Designing a minibinder for a Tessaracoccus RNA ligase

The target is a 2'-5' RNA ligase from Tessaracoccus, or possibly one domain of it. The site spans helices, strands and nearby loops, and the binder is a helical protein of 90 residues. Every structure and outcome here is computed, and nothing is measured.

Target sequence: MRSFFESMTPWPRNDGALHVYALPDDAVADRLEELSTRLDGVTGLPRMPRTWLHLTVRQLTQFDDLGQAELTRLCDELGLALSGLAPFELTMGAPTAHETTVNCDAEPSQPWDALVGAVRSAATSFAGDPLHPDPYGPHVTLAYATGEVDDREVRERLADAPAVGQVPIRQVHLVSVTVRPEIGTFDWTELANWELRG

Starting binder: SERLERIKRKLERVIDFNEARGADSENNRRIIESLELKVASLEEMQAILESAGLKDSEEYKKLISEFETRPNTKASNLEFKKALMERLAQ

Modelled complex:
Amino acid sequence: MRSFFESMTPWPRNDGALHVYALPDDAVADRLEELSTRLDGVTGLPRMPRTWLHLTVRQLTQFDDLGQAELTRLCDELGLALSGLAPFELTMGAPTAHETTVNCDAEPSQPWDALVGAVRSAATSFAGDPLHPDPYGPHVTLAYATGEVDDREVRERLADAPAVGQVPIRQVHLVSVTVRPEIGTFDWTELANWELRG
Amino acid sequence: SERLERIKRKLERVIDFNEARGADSENNRRIIESLELKVASLEEMQAILESAGLKDSEEYKKLISEFETRPNTKASNLEFKKALMERLAQ
Repeated sequence: MRSFFESMTPWPRNDGALHVYALPDDAVADRLEELSTRLDGVTGLPRMPRTWLHLTVRQLTQFDDLGQAELTRLCDELGLALSGLAPFELTMGAPTAHETTVNCDAEPSQPWDALVGAVRSAATSFAGDPLHPDPYGPHVTLAYATGEVDDREVRERLADAPAVGQVPIRQVHLVSVTVRPEIGTFDWTELANWELRG
Repeated sequence: SERLERIKRKLERVIDFNEARGADSENNRRIIESLELKVASLEEMQAILESAGLKDSEEYKKLISEFETRPNTKASNLEFKKALMERLAQ
């Protein structure tokens, strides 16, 4: 594994990229936290704190680039797009090593793809330049590599890990995210949220 | 202090945004209350660090980062404050 933070496209500012997230509930967060303990002591692979575990729906532009009128319009457009979406569940697998991260990936999900598409369409004017790609699929990152990490060690520690199982998606959040390469984490400030009602 | 003031300005801006959108919404009120708690805790932490002569030091920056990555709850904020005061008394 190699550093996520050296591989990512640099942000204009580390403090304040807007994102649309889904968040694990307490039961899912418990399971994710337990799974992440398998990574304890791996140099260069600090665990994401339980508080900051998330699923990315879409990255948007920088918070400081929008004024109050633009934030209001963004929230209005997101609220309209989300109002027609029903809550759903993801089927999430065991943690696996990726090139720069350890992730729990969910199976392909039509309701998730609908959520991503709705957010993309509603937030087109706020997407940044160039347009950030859709996520490859629904996932939670347990750890971001901060340097070179032995893939074999990571895979051995993750061997026989159970699947996360069902992940309810009932709420969507607009957040301003801070990237912290020096400690290998992300944290965020919530601006708004919406229930999925159907 | 520049980092702390930047954090506080961001939080106050989000509070103002949610108040303007309608504080009567339960979701907006929860966001406002959560952010007001964080601002109050940052102000307490600022006062402690300034009294200890740590303003603008590398230790100050580390302590702010530790606080920022913790859960924003009354219990967690109180625990951090107590640990901070104990560390600085040594």

Each trial makes replacements in the baseline, the best binder so far, and is compared with it.

Problem: What happens when aspartate 16, in the binder's first helix, changes to glutamate?

Solution: The ranking is about the same, so the baseline stays. Both acids only graze the target's Gln68, and the extra length finds no new partner.

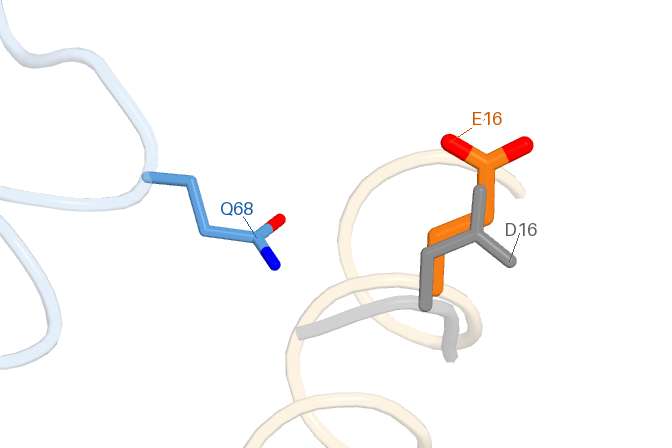
Aspartate 16 to glutamate beside target Gln68, with the old side chain gray, the new one orange and target residues blue. These views use one predicted model apiece and draw its polar contacts as dashes; some don't hold up in repeat predictions, and the text doesn't count them.

Problem: How does phenylalanine 17 to tyrosine fare, one position along?

Solution: It ranks lower and is dropped. Phenylalanine rests against the target's Gln68, Leu71, Thr72 and Cys75, while tyrosine keeps only Thr72 and Cys75. The binder's Arg13 also loses its salt bridge to target Asp64. The added hydroxyl may fit poorly on this largely nonpolar patch.

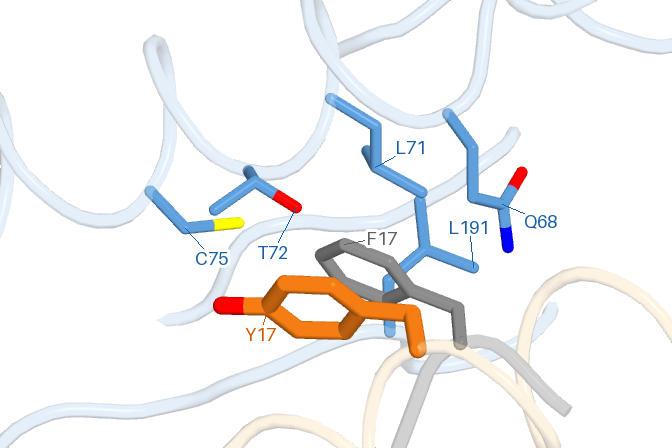
Phenylalanine 17 to tyrosine, with target Gln68, Leu71, Thr72 and Cys75.

Problem: What does lysine 10 to tryptophan do in the first helix?

Solution: Predicted affinity hardly moves, and lysine stays. Tryptophan gives up a salt bridge to the target's Asp15 and a hydrogen bond to Ser176, and lies against Asp15, Gly16 and Phe63. Meanwhile binder Arg3 pairs with target Asp15, which may help even out the trade.

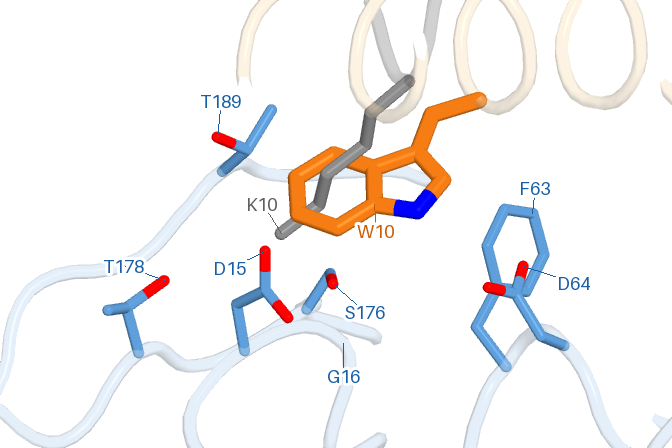
Lysine 10 to tryptophan near target Asp15, Gly16, Phe63 and Ser176.

Problem: What follows from changing arginine 13 to alanine, in the same helix?

Solution: A large predicted loss, so it is discarded. Arginine leans on the target's Phe63, forms a salt bridge with Asp64 and hydrogen-bonds to the Leu66 backbone. Alanine touches only Gln68, and the binder shifts on the target. A methyl group seems too small to brace this spot.

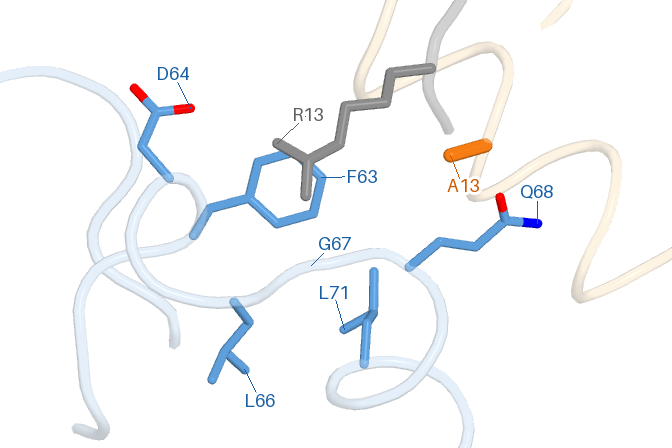
Arginine 13 to alanine, with target Phe63, Asp64, Leu66 and Gln68.

Problem: What about arginine 6 to leucine in the first helix, together with glutamate 68 to tryptophan in the third?

Solution: The calculation disfavors the pair, and neither is kept. Leucine finds no lasting contact where arginine pairs with the target's Asp15 and Asp64. Tryptophan trades a salt bridge to target Arg180 for contact with Trp52 and a hydrogen bond to Asp187. Either replacement could be responsible.

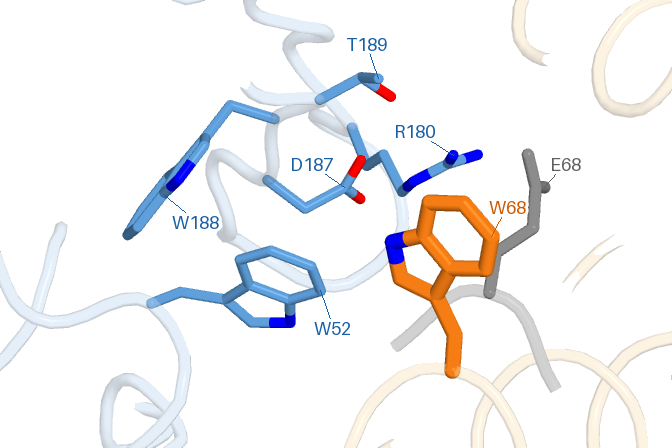
Glutamate 68 to tryptophan near target Trp52, Arg180 and Asp187.

Problem: How does arginine 13 to valine fare alongside leucine 35 to valine, in the second helix?

Solution: This design is less likely to bind, by the model, and the baseline stands. Like alanine, Val13 reaches only the target's Gln68. Val35 loses leucine's contact with target Thr189 and just brushes Glu190. Both may be too short, though their effects cannot be separated.

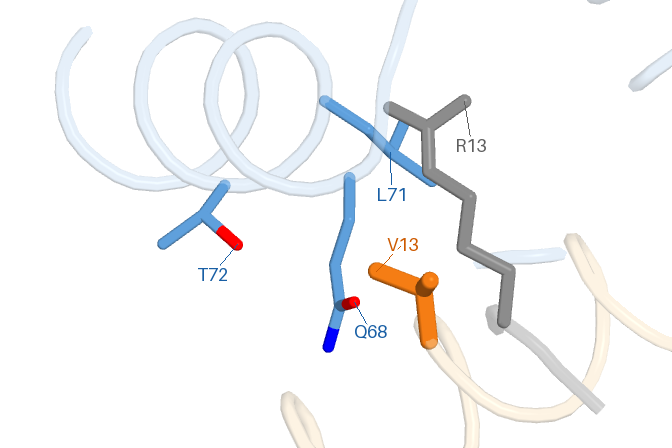
Arginine 13 to valine near target Gln68, Leu71 and Thr72, with the old binder laid onto the new pose.

Problem: What is the effect of isoleucine 31 to threonine, in the second helix?

Solution: Predicted affinity is lower, so isoleucine remains. It lies across the target's Glu190 and Ala192, whereas threonine makes a hydrogen bond to the Glu190 backbone. Binder Lys10 and Val14 also come off target Phe63. The polar bond apparently cannot make up for the lost nonpolar contact.

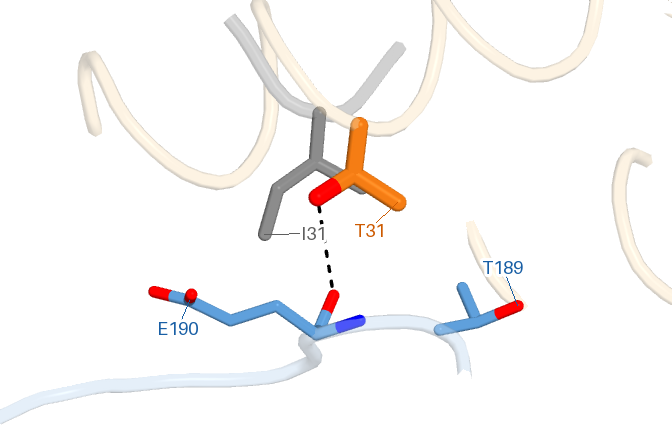
Isoleucine 31 to threonine beside target Thr189 and Glu190, with the old binder laid onto the new pose.

Problem: And isoleucine 31 to glycine?

Solution: It ranks far lower and is set aside. Glycine makes no stable contact, and binder Lys10 loses its bonds to the target's Asp15 and Ser176. As with threonine, the damage reaches the first helix, suggesting that isoleucine helps seat the whole binder. Glycine may also loosen its own helix.

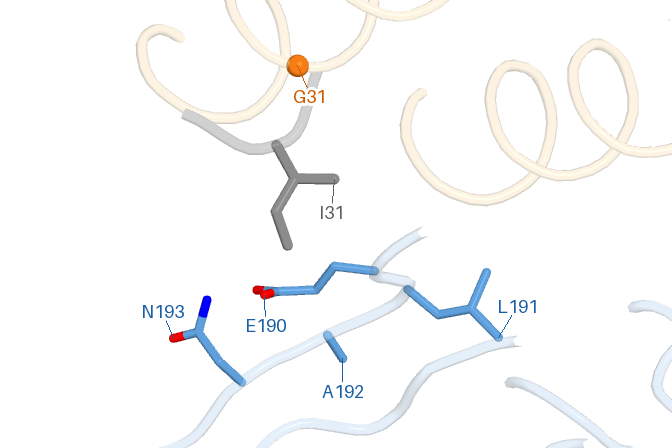
Isoleucine 31 to glycine, facing target Glu190, Leu191, Ala192 and Asn193.

Problem: What comes of asparagine 27 to leucine, a turn earlier in that helix?

Solution: The result is a predicted loss, and asparagine is retained. Leucine still touches the target's Asn193 but cannot keep the hydrogen bond to it, and binder Phe17 slips off target Leu71. An amide probably suits this polar partner better.

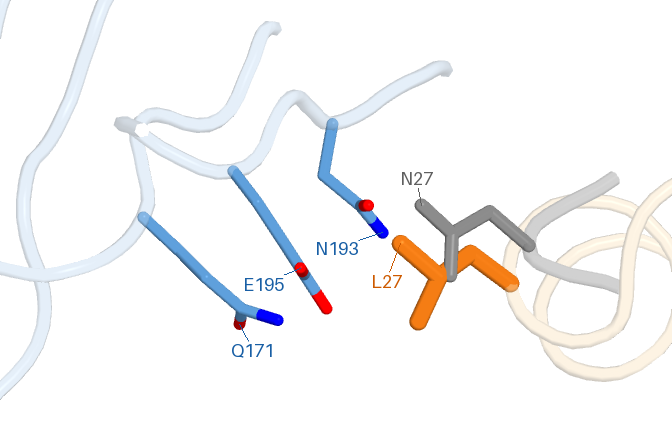
Asparagine 27 to leucine, with target Gln171, Asn193 and Glu195.

Problem: Does arginine 21 to lysine, in the first helix, change the ranking?

Solution: Not appreciably, so arginine stays. Arginine rests on the target's Cys75, while lysine only skims Leu191 and Ala192. The Cys75 contact appears to contribute little from this position.

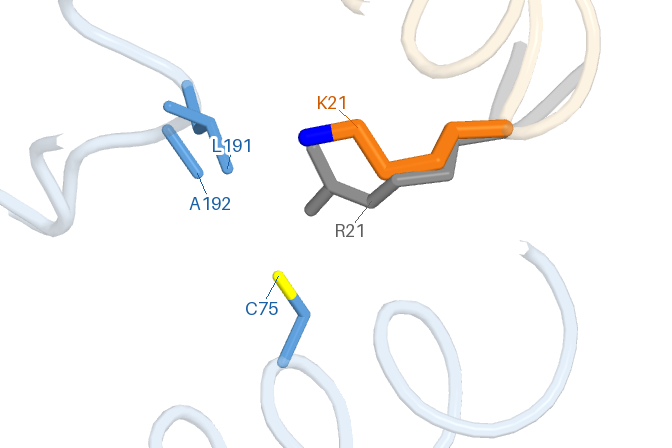
Arginine 21 to lysine near target Cys75, Leu191 and Ala192.

Problem: How does the binder respond to arginine 13 to phenylalanine?

Solution: It ranks higher and becomes the baseline. Arginine's polar bonds go, but the ring spreads over the target's Phe63, Gln68, Leu71, Thr72 and Cys75. Binder Arg9 takes over the salt bridge to target Asp64, although binder Asn18 loses its bond to the backbone of target Leu191. Taken with alanine and valine, this suggests that position 13 needs size more than charge.

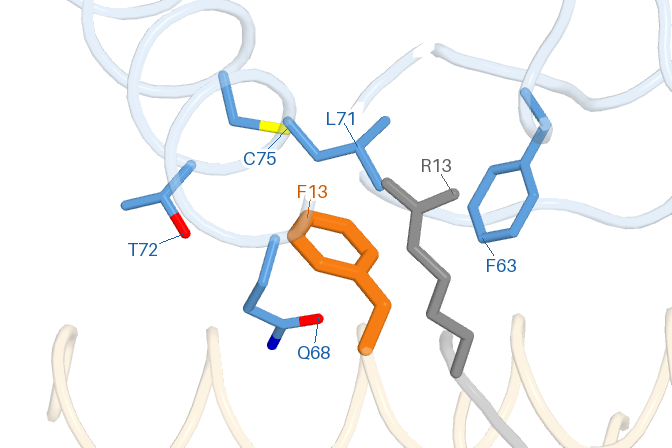
Arginine 13 to phenylalanine with target Phe63, Gln68, Leu71, Thr72 and Cys75, the old binder laid onto the new pose.

Problem: On this baseline, what do glutamate 12 to aspartate, in the first helix, and glutamate 68 to phenylalanine do together?

Solution: They are disfavored by the calculation and left behind. Either acid at position 12 scarcely reaches the target's Gln68. The binder's Phe68 lies against target Arg180 without glutamate's salt bridge, and binder Phe13 leaves target Phe63. The lost charge pair is a plausible cause, but it is not tested alone.

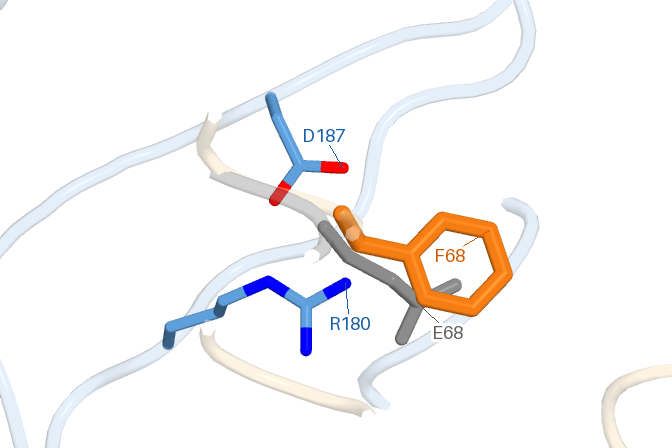
Glutamate 68 to phenylalanine beside target Arg180 and Asp187.

Problem: What happens with lysine 10 to glutamine plus aspartate 16 to glutamate?

Solution: A predicted gain, and both carry forward into the new baseline. Glutamine gives up the salt bridge to the target's Asp15, keeps Phe63, Leu191 and the Ser176 hydrogen bond, and adds a bond to Thr189. Binder Arg3 gains bonds to target Thr178 and Asp187. At position 16, either acid now hydrogen-bonds to target Gln68. Glutamate alone made no difference earlier, which hints at glutamine, but that was on another baseline.

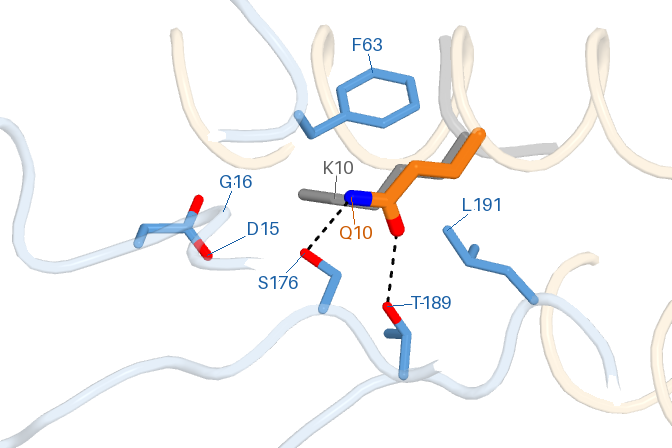
Lysine 10 to glutamine among target Asp15, Phe63, Ser176, Thr189 and Leu191.

Problem: Where does arginine 6 to methionine leave the design?

Solution: About level in the ranking, so the baseline is unchanged. Methionine loses the salt bridges to the target's Asp15 and Asp64 but still touches both, along with Phe63 and Gly16. It also removes a positive charge near the target's Arg13, so the effects may cancel.

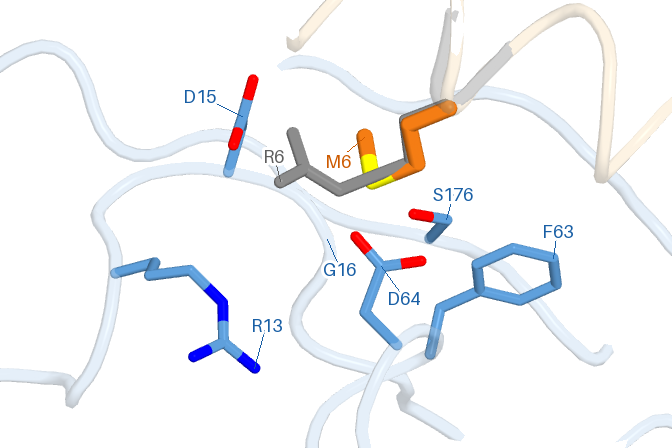
Arginine 6 to methionine, with target Arg13, Asp15, Gly16, Phe63 and Asp64.

Problem: What does glutamine 10 to tryptophan do?

Solution: Predicted affinity is much lower, and glutamine stays. Tryptophan contacts the target's Leu18, Phe63, Ser176 and Leu191 and keeps the Thr189 hydrogen bond, but the bond to Ser176 goes, as do binder Arg3's bonds to target Thr178 and Asp187. Tryptophan matched lysine earlier, so its cost may depend on the surrounding design and on what it replaces. The contacts do not fully explain so large a drop.

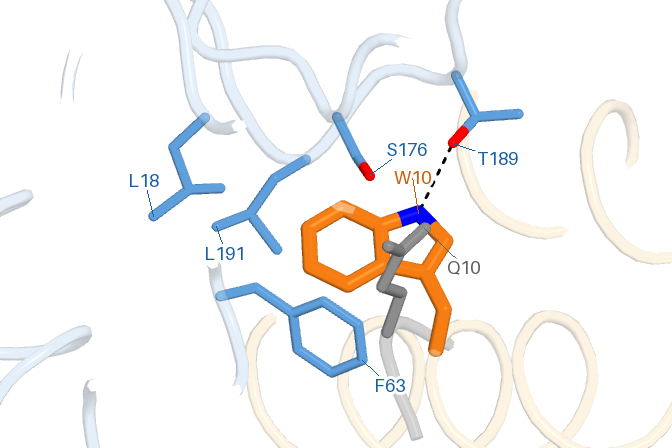
Glutamine 10 to tryptophan near target Leu18, Phe63, Ser176, Thr189 and Leu191.

The best design overall carries lysine 10 to glutamine, arginine 13 to phenylalanine and aspartate 16 to glutamate. It ranks far higher than the start, and its interface is confidently predicted.

Final binder: SERLERIKRQLEFVIEFNEARGADSENNRRIIESLELKVASLEEMQAILESAGLKDSEEYKKLISEFETRPNTKASNLEFKKALMERLAQ

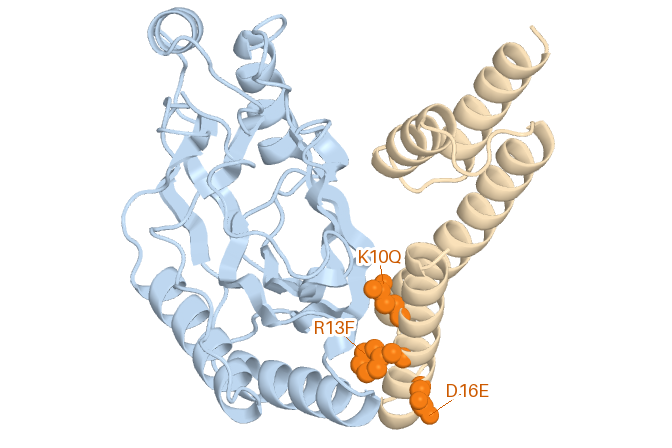
The final complex, with the target pale blue, the binder pale orange and side chains that differ from the start as orange spheres.

For this target, the predictions favor phenylalanines at binder positions 13 and 17, covering the helical patch around the target's Leu71, Thr72 and Cys75. Against the target's strands, they favor isoleucine at 31 over Glu190 to Ala192, asparagine at 27 facing Asn193, and probably glutamine at 10 linking Ser176 and Thr189. Binder Leu35 and Glu68, which meet target Thr189 and Arg180, look worth keeping, though each is only replaced as part of a pair. Positions 6, 16 and 21 tolerate methionine, either acid and lysine, respectively.

The predictions disfavor small side chains at binder positions 13 and 31, tyrosine at 17, leucine at 27, and tryptophan in place of glutamine at 10.